Target, an SRPBCC domain-containing protein from Alkalicoccobacillus: MEIPSIVQKTHINCSIDEVYKTLLSAQDWNQWFTDETTIDNHHITLVWTNWGKEKVTIKDGGRIINKIQNKHFSFEWSPGPELTTTVNFDLEEYNLGTDITVTETGYMEDHLHTLVYCAGGWGEALMLLKAYMEHGIKLRTSES

Starting design, an 82-residue minibinder: MKKEELEKMLEKVEEYKENDDLKGAIELAYELISLYPDNDILKNFVQTYLFAMRFSDDKEITEIFFDKLYNWVKIFIRLEEK

Structure prediction before any mutation:
């Protein structure tokens, strides 16, 4: 059985330079997606505090795989127990703005719950990023 | 106008979940897609969900679909409030 990658795509009415800079800025991640973020040359760490009804701390991220100025940012991800995936952000200029695609690869047939959950999660993430960059609005809730 | 439609959709998502009405929820997702035609996110999510359901009759995956759809309608409502 061939398990598809997660693919989510949207358009952001901001320049590709601004979108790329936002993805590489730990401070910006905190404005739309995370509570705490670190990014160095080799690793990205994303942290959510008081997450869900149980108010736990969730961490994810990992080793940075590639950075290509204004084109690509990718890193390792751990969406579930004993599951390591790769998250890829790809950018393309379109109509004075930026088309951004998130692709997550590495799911197997015994990860279908996680596949559906994270497909929704990355979709939500792109909507949050778009709202932040276009309107300065932080839409994130800690309970999703 | 869109906000009022979205608020009705939010109530329908809850109703579809209570009645285990997956067909209704999927049709509502396509209504959302038509309201936001430049947004591929929901369309891609539905395709991923339908793929997963071909290989699993798991009710937990269906509950994820309902919960994510509910959250997305809420996000759209907040976007319309600005």
């Amino acid at each position: 059985m061939e398990i598809p990658s997660i693919v989510q795509k949207t358009h952001i009415n901001c320049s590709i330079d601004e979108v790329y800079k936002t993805l590489l800025s730990a401070q910006d991640w905190n404005q739309w997606f995370t509570d705490e973020t670190t990014i160095d040359n080799h690793h990205i760490t994303l942290v959510w505090t008081n997450w869900g009804k149980e108010k736990v701390t969730i961490k994810d991220g990992g080793r940075i795989i590639n950075k290509i100025q204004n084109k690509h940012f990718s890193f390792e991800w751990s969406p579930g127990p004993e599951l390591t995936t790769t998250v890829n952000f790809d950018l393309e200029e379109y109509n004075l703005g930026t088309d951004i695609t998130v692709t997550e690869t590495g799911y197997m047939e015994d990860h279908l719950h996680t596949l559906v959950y994270c497909a929704g999660g990355w979709g939500e993430a792109l909507m949050l990023l778009k709202a932040y960059m276009e309107h300065g609005i932080k839409l994130r809730t800690s309970e999703s | 106008m869109k906000k009022e439609e979205l608020e009705k959709m939010l109530e329908k998502v809850e109703e579809y979940k209570e009645n285990d009405d997956l067909k209704g929820a999927i049709e509502l997702a396509y209504e959302l897609i038509s309201l936001y035609p430049d947004n591929d996110i929901l369309k891609n999510f539905v395709q991923t969900y339908l793929f997963a359901m071909r290989f699993s009759d798991d009710k937990e995956i269906t509950e994820i679909f309902f919960d994510k759809l509910y959250n997305w309608v809420k996000i759209f409502i907040r976007l319309e409030e600005k």

The site centred on a target helix whose small residues A119, G120 and G123 left room for binder side chains. Around them lay the target's largely nonpolar L112, V116, Y117 and M127, along with H113 and the acidic E124. Binder helices 3 and 4 covered this surface, with helix 3 also reaching the target's N-terminal loop and strand, and helix 4 its loop at I137 and L139. All structures were computed, so every effect on binding is a prediction and not a measurement.

## Mutant 1: F55I/W72D

F55I/W72D scored above the starting design and became the running best. In helix 3, I55 kept the contact with target M1 and added L112, a suitable aliphatic partner. In helix 4, D72 gave up the tryptophan's packing against target G120, G123 and E124 and placed a negative charge near E124. The new packing at 55 may have outweighed that repulsion, but neither mutation was tested alone.

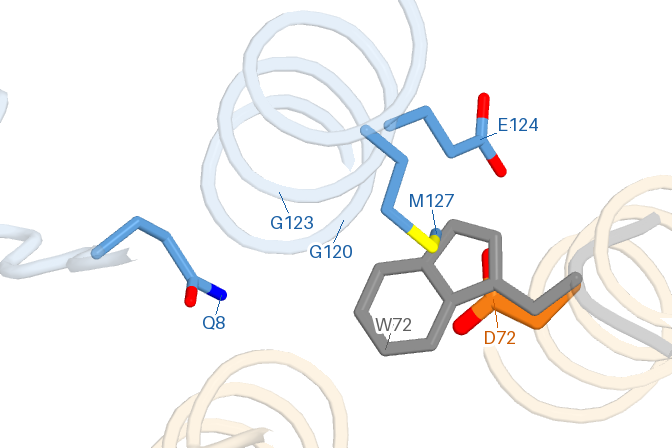
W72D with target Q8, G120, G123, E124 and M127, showing the old side chain in gray, the new one in orange and target residues in blue. These views use one predicted model apiece and draw its polar contacts as dashes; a bond that most other predictions lack is treated as absent in the text.

## Mutant 2: M53K/K82Q

M53K/K82Q was predicted to be helpful and was carried forward. Position 53 made no consistent target contact as either residue, and Q82 lay against target I137 as the lysine had. Elsewhere, binder N44 gained a hydrogen bond to the backbone of target V7, while binder R78 lost one to target K138. These changes did not clearly explain the gain.

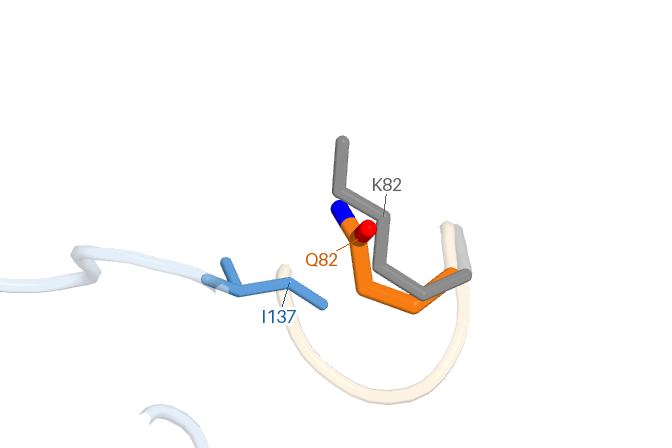
K82Q beside target I137.

## Mutant 3: I41V/Q47K

I41V/Q47K scored about level with the running best and was not kept. The shorter valine preserved isoleucine's backbone hydrogen bond to target Q8 and its packing against G123 and M127, suggesting that the extra carbon was dispensable. Neither residue at 47 engaged the target steadily.

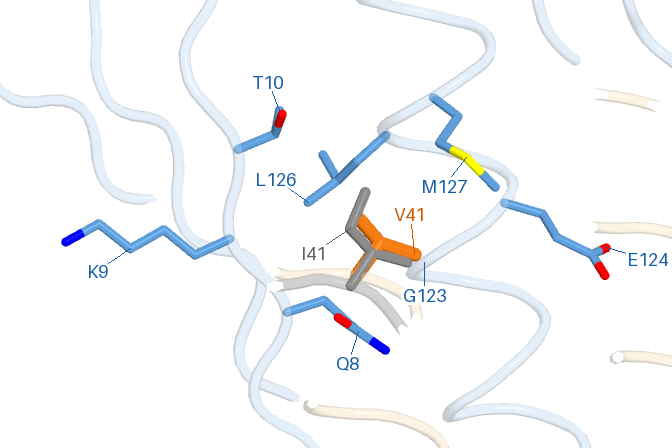
I41V among target Q8, G123 and M127.

## Mutant 4: I41F/I64L

I41F/I64L was predicted to be harmless, leaving the running best in place. F41 rested on target G120 and G123 but lost the Q8 hydrogen bond and the M127 contact. L64 covered target H113, V116 and Y117 just as its isomer isoleucine had.

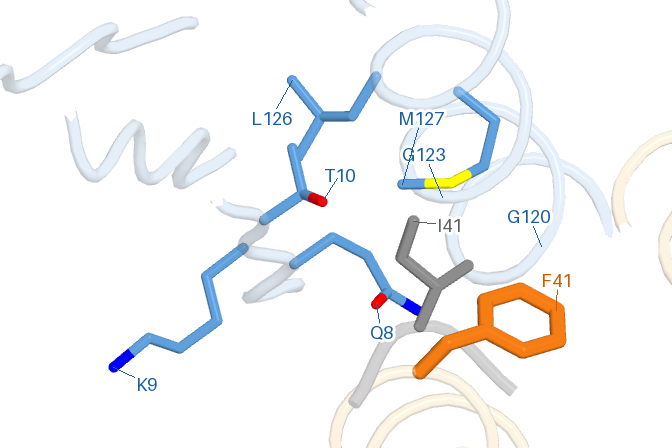
I41F with target Q8, G120, G123 and M127.

## Mutant 5: E60N/K68V

E60N/K68V came out far behind in the prediction and was dropped. Binder E60 had touched target H113, while binder K68 had stretched across target Y117 and G120 and formed a salt bridge with E124. Valine has neither that reach nor that charge. The mutant could not be placed reliably on the target, so its contacts were unknown.

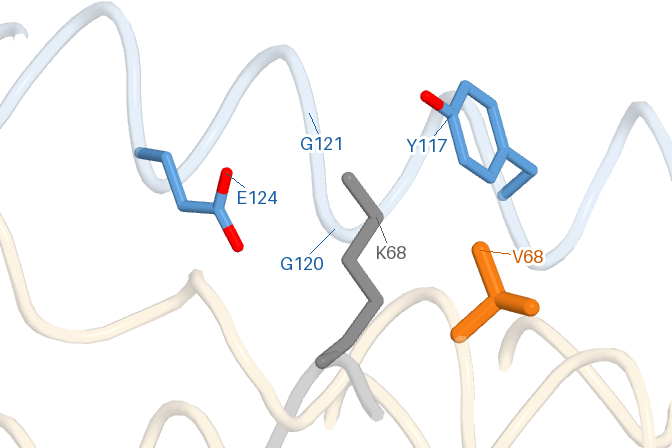
K68V laid onto the earlier design's pose, with target Y117, G120, G121 and E124.

## Mutant 6: K59E/K68V

K59E/K68V also scored far below the running best, again without a dependable binding arrangement. Binder K59 had made no lasting target contact. The shared K68V was therefore the likeliest cause of both losses, although it was never tested alone.

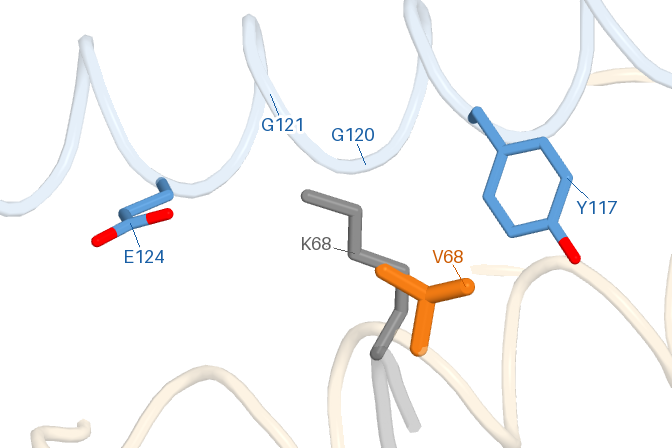
K68V with target Y117, G120, G121 and E124.

## Mutant 7: I75E/R78H

I75E/R78H was expected to be a weaker binder and was set aside. I75 had packed against target E124 and M127, whereas glutamate brought a like charge toward E124. H78 only grazed target L139, losing arginine's packing and its hydrogen bond to that residue's backbone. Binder K68 also lost its salt bridge. Either mutation could have loosened helix 4.

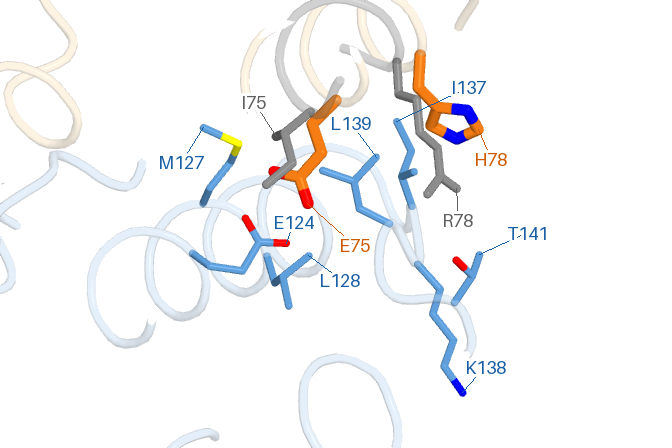
I75E/R78H with target E124, M127 and L139.

## Mutant 8: Y49W/I64N

The prediction put Y49W/I64N behind the running best. W49 retained tyrosine's contact with target V116. N64 also touched V116 but no longer reached target H113 or Y117, and binder K68 lost its hold on Y117 and E124. A small polar residue at 64 probably covered this patch less well than isoleucine or leucine.

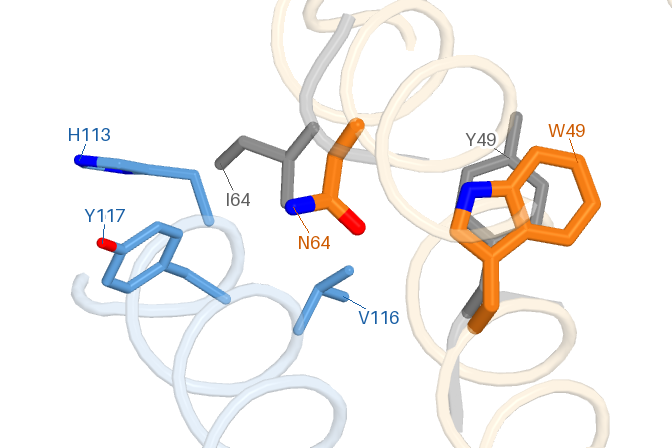
Y49W/I64N with target H113, V116 and Y117.

## Mutant 9: Y49F/F51D

Y49F/F51D made little difference to the prediction and was not retained. F49 drew back from target V116, and D51 kept target P4 but lost I3. Binder I55 picked up target I3 and E109, which may have compensated for the missing ring at 51.

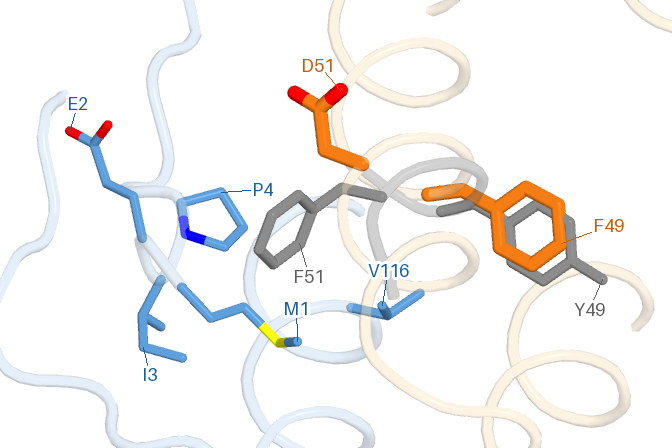
Y49F/F51D with target I3, P4 and V116.

## Mutant 10: I41M/L79E

I41M/L79E was predicted to be very harmful and was discarded. M41 added target L126 to its packing but lost the hydrogen bond to Q8. E79 scarcely reached target L139, which leucine had packed against, and binder K68 lost its salt bridge. Replacing a nonpolar contact with a charge at 79 was a plausible cost, though inseparable from the change at 41.

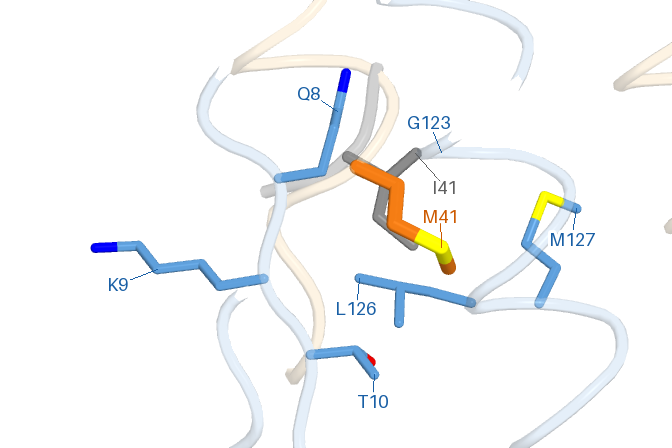
I41M among target Q8, G123, L126 and M127.

## Mutant 11: I41S/Y49V

I41S/Y49V scored far below the running best. S41 formed hydrogen bonds with target Q8 and the K9 backbone but lost M127, while V49 had little contact left with target V116. The added polar bonds apparently did not make up for the packing lost by shrinking both side chains.

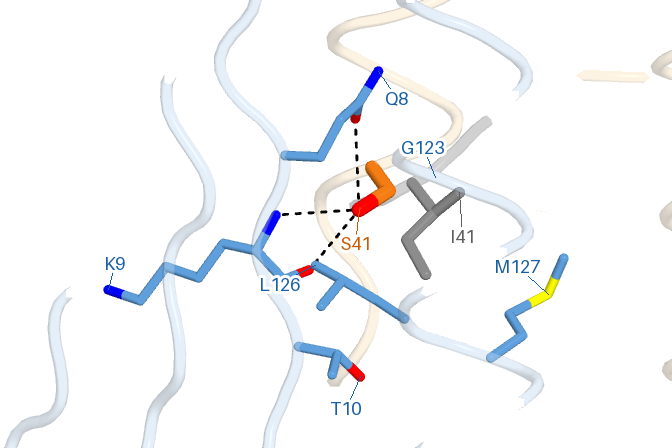
I41S with target Q8, K9, G123 and M127.

## Mutant 12: I41Y/E60I

I41Y/E60I was expected to be a much weaker binder and was not kept. Y41 still met target G123 and M127, though without the Q8 hydrogen bond, and I60 still touched target H113. Mutant 4 had lost the same bond without penalty, so the contacts did not account for this large drop.

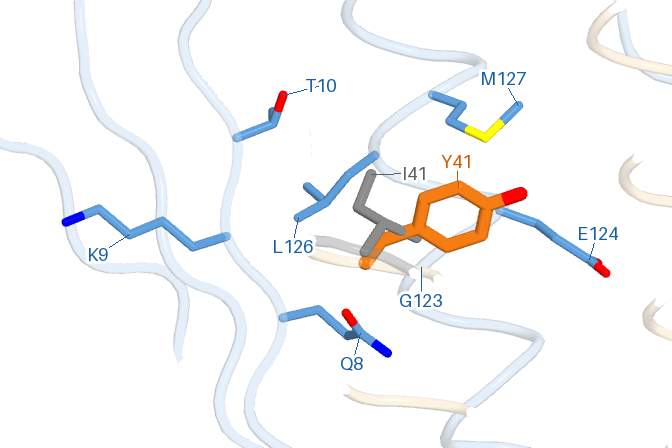
I41Y beside target Q8, G123 and M127.

## Mutant 13: F51W/E60Y

F51W/E60Y fell far behind the running best in the prediction. W51 kept target I3 and P4 and added L112, which binder A52 ceased to touch. Y60 stayed against target H113. The contacts offered little explanation, but this was the third large loss in which E60 had been replaced, suggesting that the glutamate mattered.

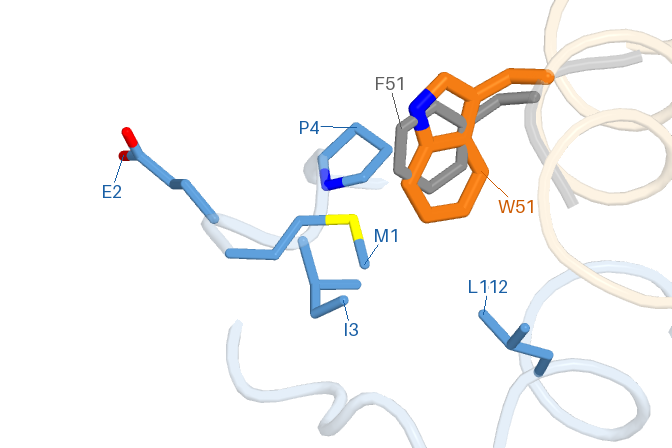
F51W with target I3, P4 and L112.

## Mutant 14: N71R/D72E

N71R/D72E was predicted to be harmless, but did not displace the running best. Where N71 had only brushed the target, R71 formed salt bridges with target E124 and E143 and a hydrogen bond to T141. E72 made only glancing contacts, including with E124. The new charge pairs brought no clear net benefit, perhaps because water competes well for such groups.

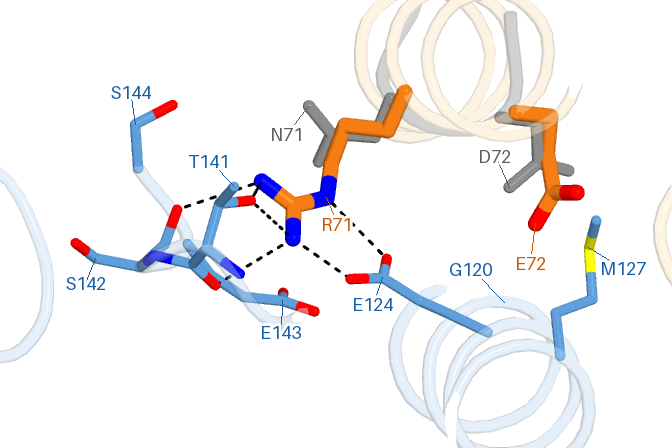
N71R/D72E with target E124, T141 and E143.

## Mutant 15: A25M/I41V

A25M/I41V came out ahead in the prediction and became the running best. Position 25, in helix 2, had no stable target contact before or after, and V41 kept isoleucine's contacts. Nearby, binder D38 and D40 gained backbone-to-backbone hydrogen bonds with target H11 and K9, and binder N39 bonded to target T10, although a few other contacts were lost. This closer pairing with the target strand may explain the gain. I41V had been neutral alongside Q47K, so M25 may have contributed indirectly.

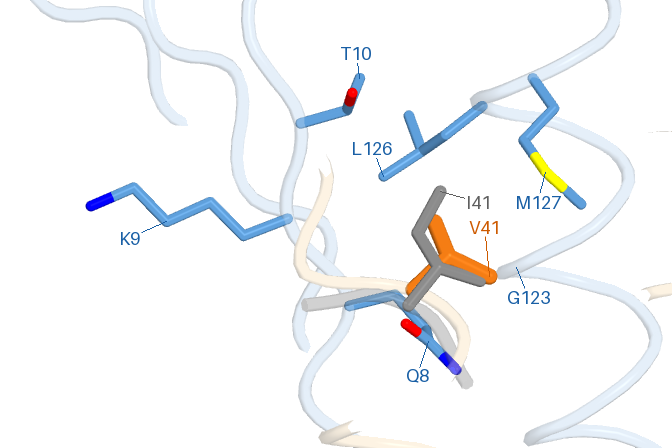
I41V with target Q8, K9, T10, G123 and M127.

## Mutant 16: F76H/E80K

F76H/E80K scored on a par with the new running best and was not adopted. H76 lay against target M127 as phenylalanine had, suggesting that a more polar ring could serve there. K80 gave up only a marginal contact with target K130.

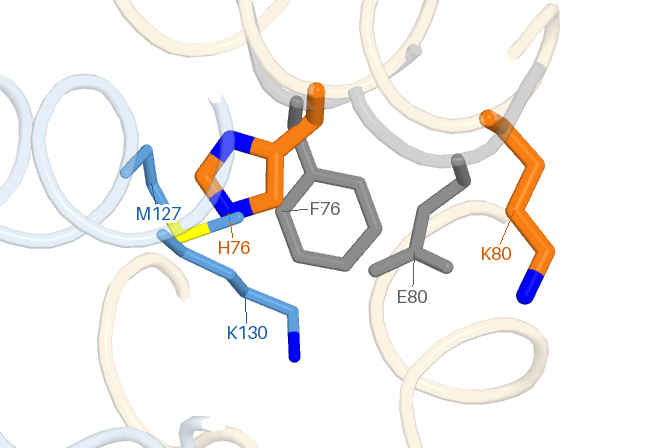
F76H/E80K with target M127 and K130.

## Mutant 17: D38Q/V41T

With D38Q/V41T, the prediction hardly moved and the running best stood. T41, similar in shape to valine, preserved the contacts with target Q8, G123 and M127. Q38 lost the backbone bond to target H11, and binder N39 lost its bond to target T10. Binder N44 regained its hydrogen bond to target V7, possibly offsetting these losses.

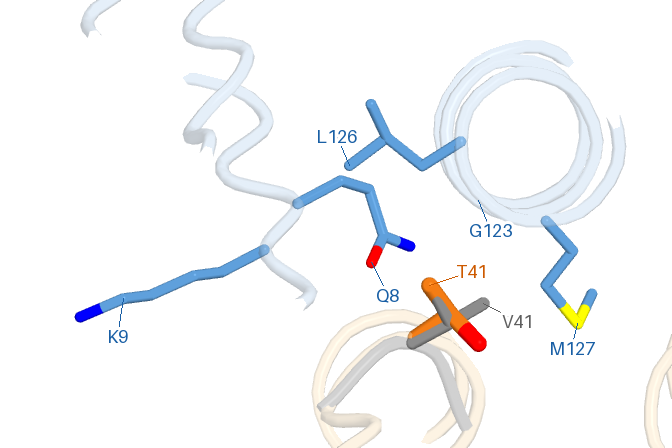
V41T among target Q8, G123 and M127.

## Mutant 18: N39L/N71D

N39L/N71D was predicted to be harmful and was dropped. L39 traded a hydrogen bond to target T10 for packing against M127, and binder D38 lost its bond to target H11. N71 had hydrogen-bonded to target E124 in the running best, whereas D71 faced it with a like charge. Both poorer strand pairing and repulsion may have contributed.

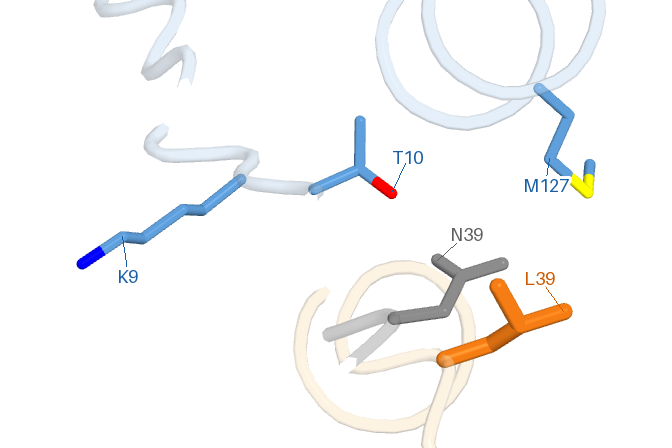
N39L with target K9, T10 and M127.

## The final design

The best design overall was mutant 15: MKKEELEKMLEKVEEYKENDDLKGMIELAYELISLYPDNDVLKNFVQTYLFAKRISDDKEITEIFFDKLYNDVKIFIRLEEQ

It carried A25M/I41V/M53K/F55I/W72D/K82Q, scored far above the starting design and had a confidently predicted interface.

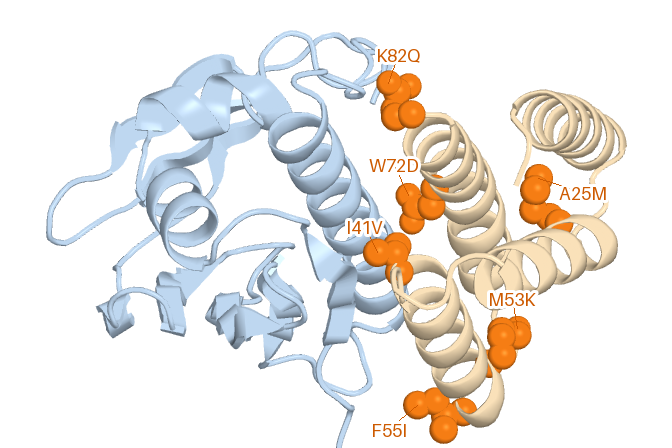
The final complex, with the target in pale blue, the binder in pale orange and side chains that differ from the start as orange spheres.

## What the predictions favored

The predictions favored broad nonpolar coverage of the target helix. Binder F45, T48, I55, I61, I64 and F65 covered the stretch from target L112 to G120, while binder I75, F76 and L79 gathered around target M127. Several of these were never varied, so their role rested on modelled contacts alone. Leucine at 64 and histidine at 76 were tolerated, whereas mutants carrying asparagine at 64 or glutamate at 75 or 79 fell behind.

Beside the target strand, the favored arrangement was hydrogen bonding from binder residues 38 to 41, with a compact, branched side chain at 41 reaching target G123 and M127. Valine, isoleucine and threonine all served. Phenylalanine was also tolerated, so size alone could not explain the large losses in mutants with methionine, serine or tyrosine there.

The predictions also favored keeping binder K68, whose long side chain lay across target Y117 and G120, and binder E60 beside target H113. Every mutant replacing either scored far below the running best. New acids at binder positions 71 and 75, near target E124, appeared best avoided, although D72 was accommodated and extra salt bridges from 71 brought no clear gain. Because all mutations came in pairs, these preferences for individual positions remained inferences.